The target was a bacterial Cupin 2 conserved barrel domain protein.

Target sequence: MSGQEGVQPGPEQQASVRVIKPSQFDANTPQTPGMERIAAVSRELAGSQGIWAGITVVQPQVASGVHHHGELETVIYVVSGHSQVRWGEGMQYSEEVEPGDFIYIPPFVPHQEINPSPDTSSRWVIIRTGQEPIVVNLEPEASVSKIEENKATHPQL

Starting minibinder sequence: RRPPPEELRAVREGGRLVYRVVRGDERLAERLRRFFRKYEPADPEAEEIRRKVREAYRELERRLR

The predicted pose of the binder on its target:
């Protein structure tokens, strides 16, 4: 009986291409209620220098605050669920996005990500051009919020 | 781990969006200089936002003299 597998030479010092498996993902990231952020490609996990990539899971009826990411470029790929993005200086633009869509967010552009579904979470891949997160909220109290069900009965201002 | 404190704030003044440096030093100034060298806006809205950020950058530069 052999209860031991063979010893592997330390190939992690030799690896140039990194495959980051879900068991290696890092959920110990800055968290926002209703929006879980999970790192997959980072300096710590993969040795990447510019690119950071991860997964965000957004609970039903949760919306981010209105914010921008400073000089970072951000790409979002919608894996599942229903999403809406709003953007512009007055948030005057909006678009519904579906699984398979990409969203490009330019530096400094104000935007908001919304999961309008009443019962289904949404899942996104997020890629950004820097290791440090940059989130600059447009208002001091800006935060992730739940979309109110009866807002449609009030004038939009 | 918490994100770093904001160095640049986006605020509304008289219904207009403006960018202001809350805390900034030469490191922020260098990041913004690099941004202006590398980033070319793709549309008029992005051009306007870039202009507003440049105003904040110029103010930062004056404070660092």
């Amino acid at each position: 009986m052999s209860g031991q597998e063979g010893v592997q030479p330390g190939p992690e010092q030799q690896a140039s291409v990194r495959v980051i498996k879900p068991s290696q993902f890092d959920a110990n990231t800055p968290q926002t209620p209703g929006m879980e952020r999970i790192a997959a490609v980072s300096r710590e996990l993969a040795g990447s220098q510019g690119i950071w990539a991860g997964i965000t899971v957004v609970q039903p009826q949760v919306a981010s605050g209105v914010h921008h990411h400073g000089e970072l470029e951000t790409v979002i790929y919608v894996v599942s669920g229903h999403s809406q993005v709003r953007w512009g200086e007055g948030m005057q633009y909006s678009e519904e996005v579906e699984p398979g869509d990409f969203i490009y967010i330019p530096p400094f552009v104000p935007h908001q990500e919304i999961n309008p579904s009443p019962d289904t979470s949404s899942r996104w891949v997020i890629i950004r051009t820097g290791q440090e997160p940059i989130v600059v909220n447009l208002e001091p109290e800006a935060s992730v919020s739940k979309i109110e069900e009866n807002k449609a009965t009030h004038p939009q201002l | 781990r918490r994100p770093p404190p904001e160095e640049l704030r986006a605020v509304r003044e008289g219904g207009r969006l403006v960018y202001r440096v809350v805390r900034g030093d030469e490191r922020l100034a260098e990041r913004l200089r690099r941004f202006f060298r590398k980033y070319e806006p793709a549309d008029p809205e992005a051009e306007e936002i870039r202009r507003k950020v440049r105003e904040a950058y110029r103010e930062l530069e004056r404070r660092l003299r």

All structures described here, and all gains and losses in binding, were computed rather than measured.

The first step changed binder glutamate 6 to tyrosine and phenylalanine 35 to tyrosine. Predicted binding was greatly reduced. Glu6, in a loop, had rested on target Val136 and hydrogen-bonded to the backbone of target Asn137, while Phe35, in the first helix, had lain against target Glu71, Pro107 and Phe108. The variant could not be placed reliably on the target, and neither mutation could be blamed individually.

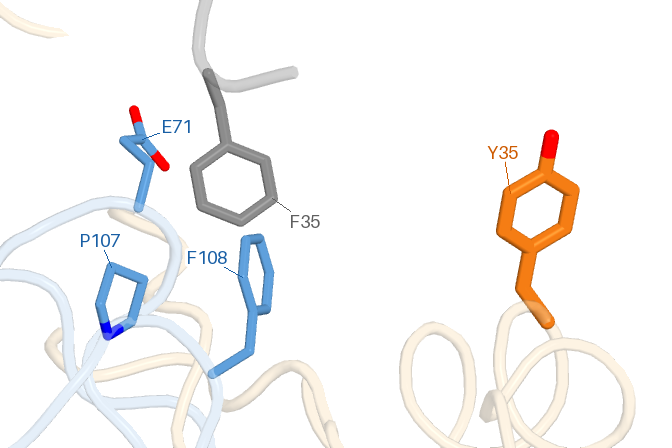
Phenylalanine 35 to tyrosine, overlaid on the earlier pose, with the old side chain in gray, the new one in orange and target Glu71, Pro107 and Phe108 in blue. Throughout, dashed lines are the polar contacts of just the one model drawn; the description keeps to bonds found in a majority of the models.

In step 2, mutating arginine 31 to tyrosine and isoleucine 49 to tyrosine in the starting binder was predicted to be severely damaging. Arg31, in the first helix, had formed a salt bridge with target Glu71, and Ile49, in the second, had packed against target Glu89 and Phe108. No dependable binding mode emerged. The lost charge, crowding by the larger ring at position 49, or both may have been responsible.

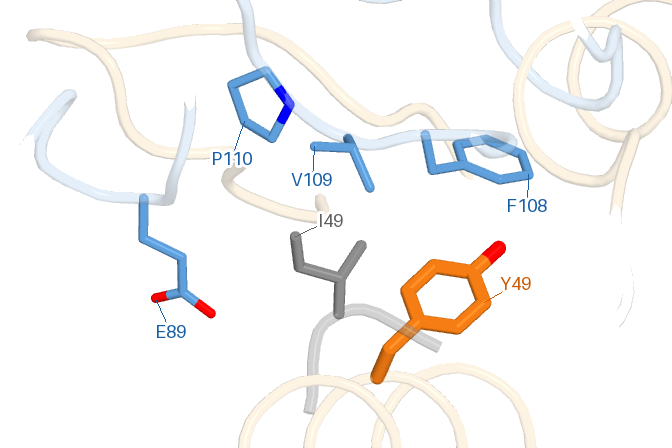
Isoleucine 49 to tyrosine, overlaid on the earlier pose beside target Glu89, Phe108, Val109 and Pro110.

Step 3 combined arginine 9 to lysine, tyrosine 19 to phenylalanine and arginine 31 to leucine, for a large predicted loss. Binder Arg9, in the first strand, had only grazed target Val136, whereas Tyr19, in the second, had contacted target His68 and Phe108 and hydrogen-bonded to the latter's backbone. Phenylalanine lacks the hydroxyl, and leucine cannot form a salt bridge with target Glu71. Losing these polar anchors may explain why the binder's placement became uncertain.

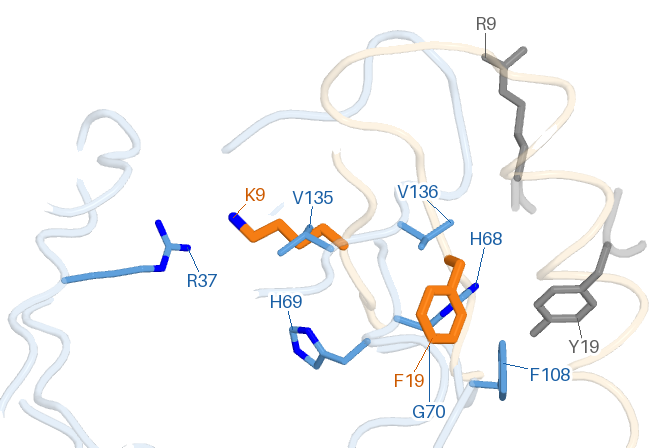
Tyrosine 19 to phenylalanine and arginine 9 to lysine, superimposed on the earlier pose near target His68, Phe108 and Val136.

Next, leucine 8 to glutamine and valine 53 to tyrosine were together predicted to weaken binding sharply. Binder Leu8 and Val53 had both met target Phe108, from the first strand and second helix respectively. No convincing complex was obtained. Plausibly, a polar amide or a much bulkier side chain disturbed the hydrophobic enclosure around that target ring.

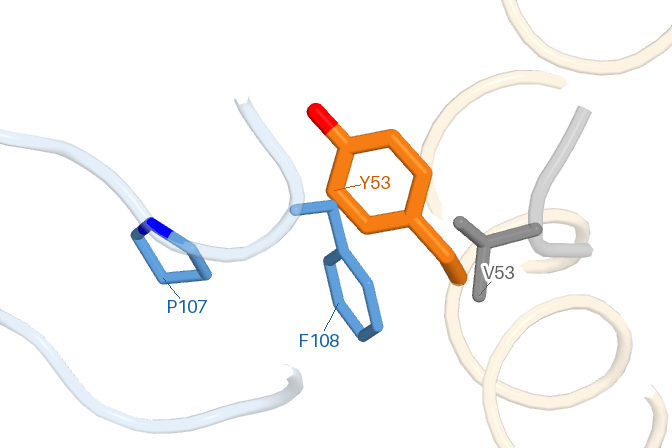
Valine 53 to tyrosine, with target Pro107 and Phe108.

Step 5 introduced phenylalanine 35 to tyrosine, tyrosine 39 to leucine and isoleucine 49 to tyrosine. The variant was far inferior by the score, leaving the starting binder as the best design so far. Binder Phe35 and the loop residue Tyr39 had both contacted target Pro107, while Phe35 and Ile49 had both contacted target Phe108. The mutations thus altered the covering of one small patch, but without a trustworthy pose the cause remained unresolved.

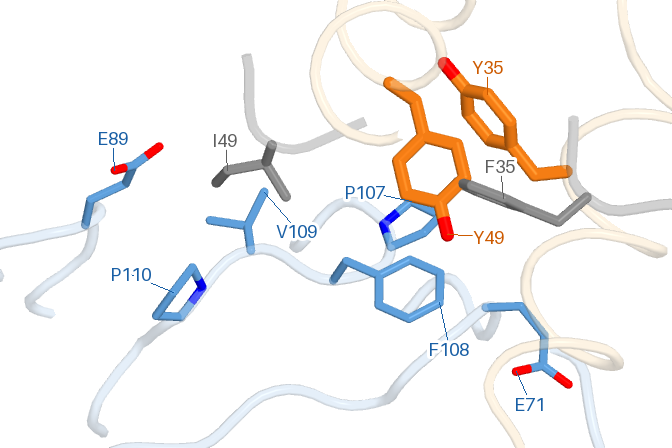
Isoleucine 49 to tyrosine and phenylalanine 35 to tyrosine, overlaid on the earlier pose with target Glu71, Glu89, Pro107 and Phe108.

In step 6, phenylalanine 36 to leucine, glutamate 45 to isoleucine and isoleucine 49 to alanine were jointly predicted to be advantageous. In the binder's second helix, Glu45 had touched target Gly88 and Tyr93 and hydrogen-bonded to the backbone of target Glu89. Ile45 gave up that bond and packed against target Tyr93 and Val109. Ala49 kept its predecessor's contact with target Phe108 but exchanged target Glu89 for Val109. Position 36, in the first helix, had no persistent target contact before or after. A better hydrophobic fit around target Val109 was a likely explanation, although no mutation was tested alone. All three were carried forward.

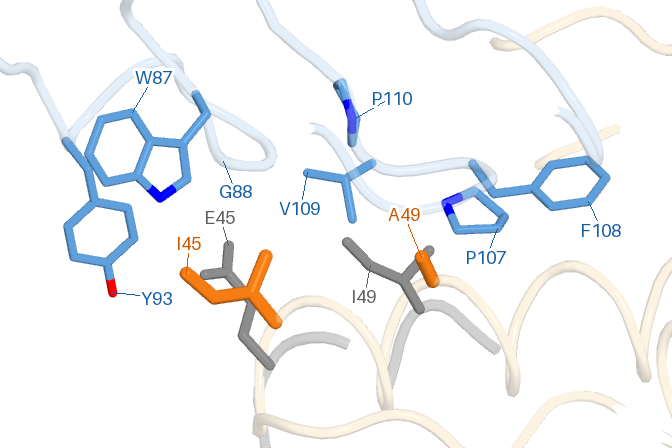
Glutamate 45 to isoleucine and isoleucine 49 to alanine, with target Gly88, Tyr93, Phe108 and Val109.

On this new background, step 7 changed glutamate 6 to leucine, leucine 32 to threonine and alanine 46 to tyrosine. A large predicted loss followed. Binder Glu6 had by then no stable target contact, Leu32 in the first helix had just brushed target Phe108, and Ala46 in the second had sat against target Pro106. The variant had no reliable pose; a tyrosine may have been too large for the space that alanine had occupied.

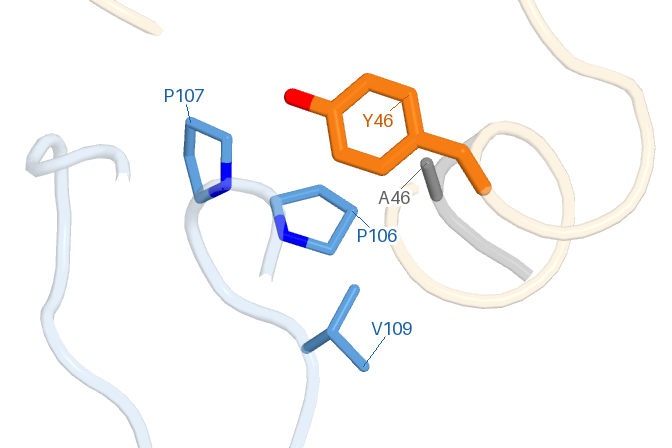
Alanine 46 to tyrosine, with target Pro106, Pro107 and Val109.

Alanine 10 to valine, tyrosine 19 to phenylalanine and phenylalanine 35 to leucine made up step 8, and predicted binding was strongly reduced. Binder Ala10, in the first strand, had rested on target Leu138, and both aromatic residues had flanked target Phe108. As in step 3, a variant lacking the Tyr19 hydroxyl could not be positioned with confidence. This suggested a role for the hydrogen bond to the target backbone, though other mutations were present both times.

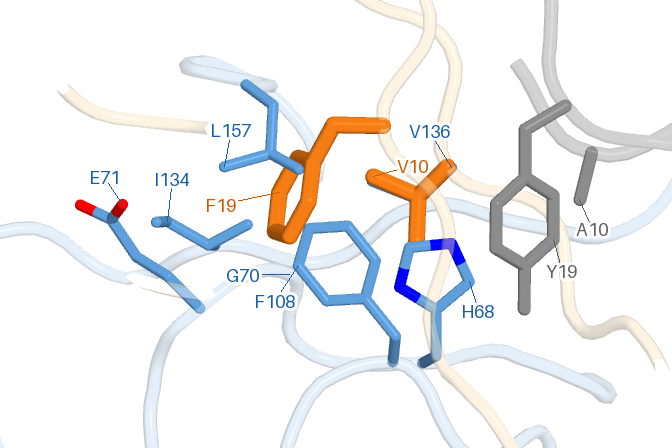
Alanine 10 to valine and tyrosine 19 to phenylalanine, superimposed on the earlier pose near target His68, Phe108 and Val136.

Step 9 paired valine 11 to tyrosine with arginine 31 to tyrosine and was predicted to weaken binding. Binder Val11, in the first strand, had leaned on target Glu139, whereas Tyr11 found no lasting partner. Tyr31 still lay against target Glu71, but a neutral ring could not reproduce the salt bridge. The binder also shifted on the target, and either lost interaction could have contributed.

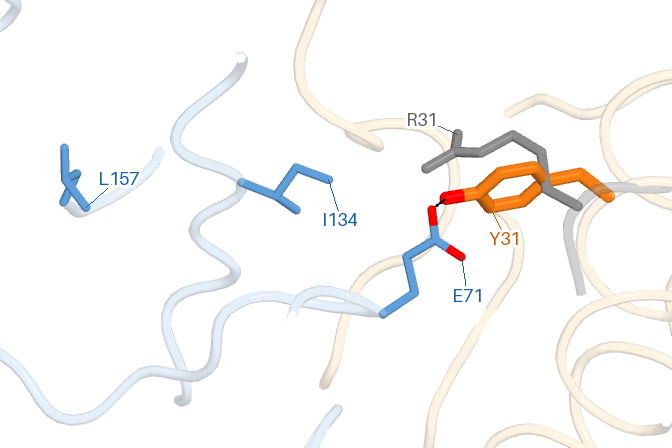
Arginine 31 to tyrosine, with target Glu71, Ile134 and Leu157.

In step 10, glutamate 7 to asparagine, leucine 17 to histidine and phenylalanine 35 to asparagine were predicted to be highly damaging. Binder Glu7, in the first strand, had not engaged the target consistently, but Leu17, in the second, had packed against target Glu89 and Leu138. Making both Leu17 and Phe35 polar probably removed useful hydrophobic surface, although no credible complex was available to show this.

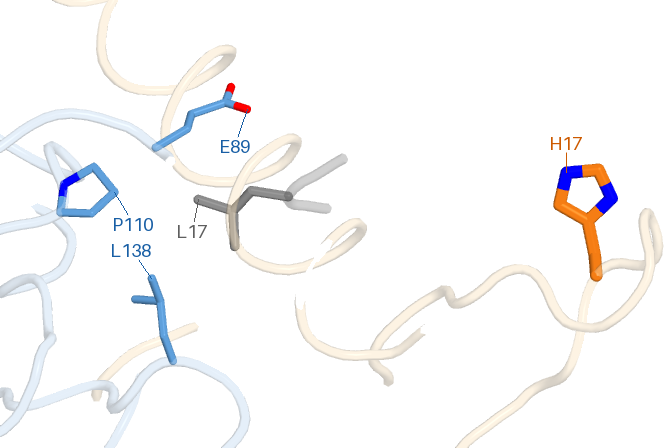
Leucine 17 to histidine, overlaid on the earlier pose beside target Glu89, Pro110 and Leu138.

With leucine 8 to arginine and arginine 31 to tyrosine, step 11 was far inferior by the score. The mutations put a charge where binder Leu8 had met target Phe108 and again removed the salt bridge to target Glu71. The binding mode became undefined. Because Tyr31 had still allowed a pose in step 9, the comparison hinted that position 8 needed to stay nonpolar.

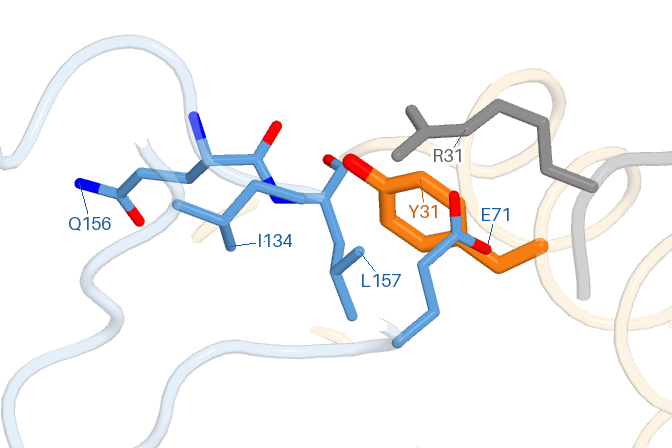
Arginine 31 to tyrosine, superimposed on the earlier pose with target Glu71, Ile134, Gln156 and Leu157.

Step 12 changed phenylalanine 35 to tyrosine and tyrosine 57 to leucine. Predicted binding was greatly improved, and this variant became the best design so far. Binder Tyr35 retained the contacts with target Glu71, Pro107 and Phe108, while position 57, in the second helix, made no sustained target contact in either form. Elsewhere, binder Arg9 gained a salt bridge with target Glu139. That bridge may have helped, but the contacts at the mutated sites did not explain the gain. Tyr35 had also been present in the losses of steps 1 and 5, so either its effect depended on context or the accompanying mutations decided the outcomes.

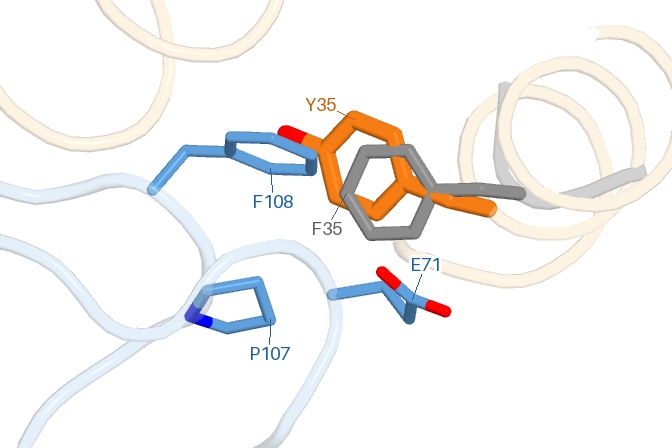
Phenylalanine 35 to tyrosine, with target Glu71, Pro107 and Phe108.

Added to that design in step 13, glutamate 6 to tyrosine, leucine 8 to isoleucine and alanine 49 to glutamine gave a large predicted loss. Binder position 6 remained without a steady partner, and Ile8 met target Ile134 and Val136 instead of Phe108. Gln49 kept its contacts with target Phe108 and Val109, reached Pro110 and hydrogen-bonded to Glu89. However, the binder moved, and target Glu139 lost both its salt bridge with binder Arg9 and a backbone hydrogen bond with binder Ala10. The new contacts apparently did not compensate.

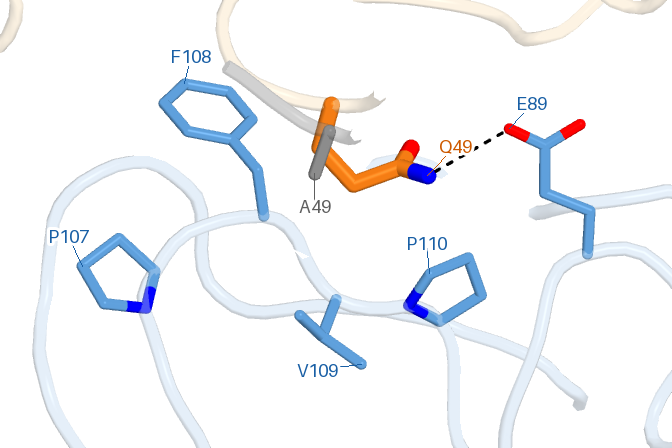
Alanine 49 to glutamine, with target Glu89, Phe108, Val109 and Pro110.

In step 14, proline 4 to phenylalanine and tyrosine 39 to histidine, both in binder loops, reduced predicted binding. Phe4 reached target Ile134 and Val136, where proline had made no regular contact, and His39 kept target Pro107 while adding Glu73. The salt bridge between binder Arg9 and target Glu139 again disappeared, which may have outweighed the extra packing.

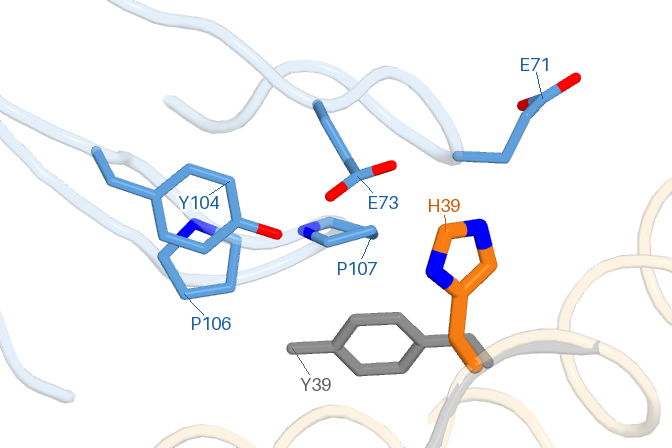
Tyrosine 39 to histidine, with target Glu73, Tyr104, Pro106 and Pro107.

Leucine 32 to isoleucine and glutamate 48 to threonine, tested in step 15, were predicted to weaken binding markedly. Binder Ile32 lost the leucine's faint contact with target Phe108. Glu48, in the second helix, had been near the similarly charged target Glu89, which Thr48 only skimmed. Removing that repulsion might have been expected to help, so the contacts did not account for the result. Both new residues are β-branched and may have destabilized their helices.

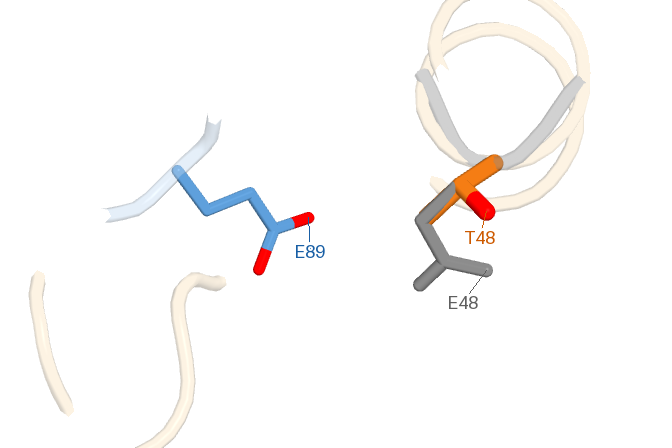
Glutamate 48 to threonine, with target Glu89.

Step 16, alanine 10 to glycine with alanine 46 to lysine, was predicted to be very damaging. Binder Ala10 had packed against target Leu138 and shared a backbone hydrogen bond with target Glu139, while Ala46 had lightly touched target Pro106 and Val109. No reliable arrangement was found. Glycine may have loosened the strand, and lysine, like the earlier tyrosine, may have been too large at position 46.

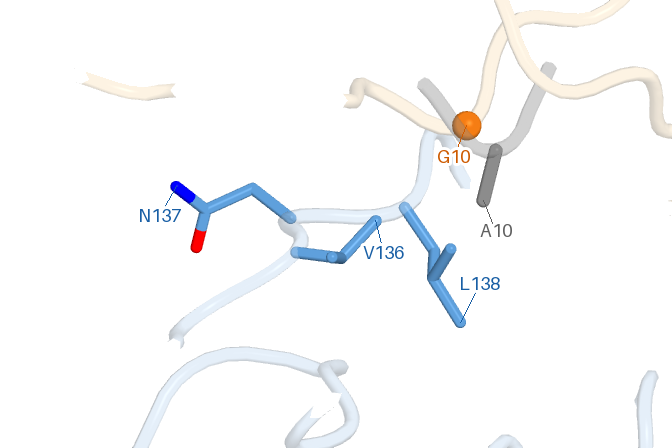
Alanine 10 to glycine, with target Val136, Asn137 and Leu138.

In step 17, leucine 17 to glutamine and tyrosine 39 to lysine left predicted binding much reduced. Binder Leu17 had lain against target Glu89 and Leu138, and Tyr39 against target Pro107. The variant's placement was uncertain, but flexible polar side chains were probably poor substitutes beside a leucine and a proline.

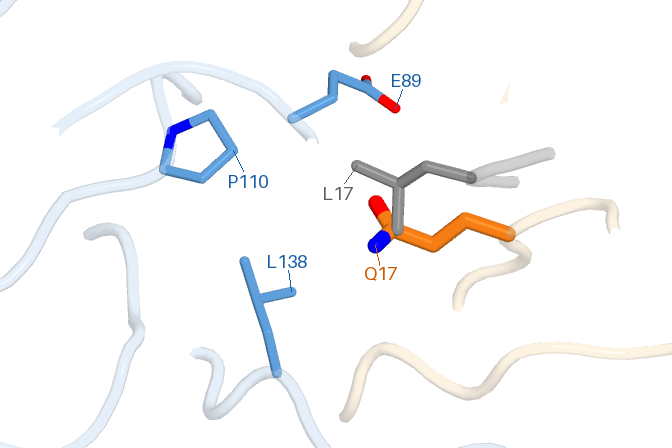
Leucine 17 to glutamine, with target Glu89, Pro110 and Leu138.

The best design overall came from step 12 and was far superior to the start by the score. It carried phenylalanine 35 to tyrosine, phenylalanine 36 to leucine, glutamate 45 to isoleucine, isoleucine 49 to alanine and tyrosine 57 to leucine.

Final minibinder sequence: RRPPPEELRAVREGGRLVYRVVRGDERLAERLRRYLRKYEPADPIAEEARRKVREALRELERRLR

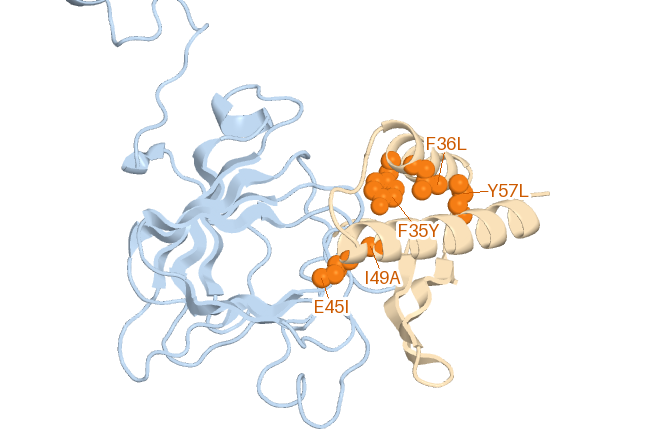
The whole final complex, with the target in pale blue, the binder in pale orange and the side chains that differ from the start as orange spheres.

Taken together, the predictions favored a binder that enclosed the target's Pro107, Phe108 and Val109 loop in nonpolar and aromatic side chains. On the binder, this meant Leu8 and Val53, aromatic rings at positions 19, 35 and 39, a hydrophobic residue at 45 and small residues at 46 and 49. Binder Ala10 and Leu17 covered a second hydrophobic site at target Leu138. The preferred design also had hydrogen bonds from Tyr19, Ala10 and Arg12 to the target backbone, and it matched the target's acidic residues with positive charges: binder Arg9, Arg12, Arg31 and Lys52 paired with target Glu139, Glu141, Glu71 and Glu89, respectively.

The predictions disfavored variants with polar replacements at binder positions 8 and 17, bulky residues at 46, 49 or 53, or loss of the Tyr19 hydroxyl or the Arg31 charge. Extra packing brought no predicted gain when links to target Glu139 were lost. Because every step changed several residues, these preferences remained inferences from combinations of mutations.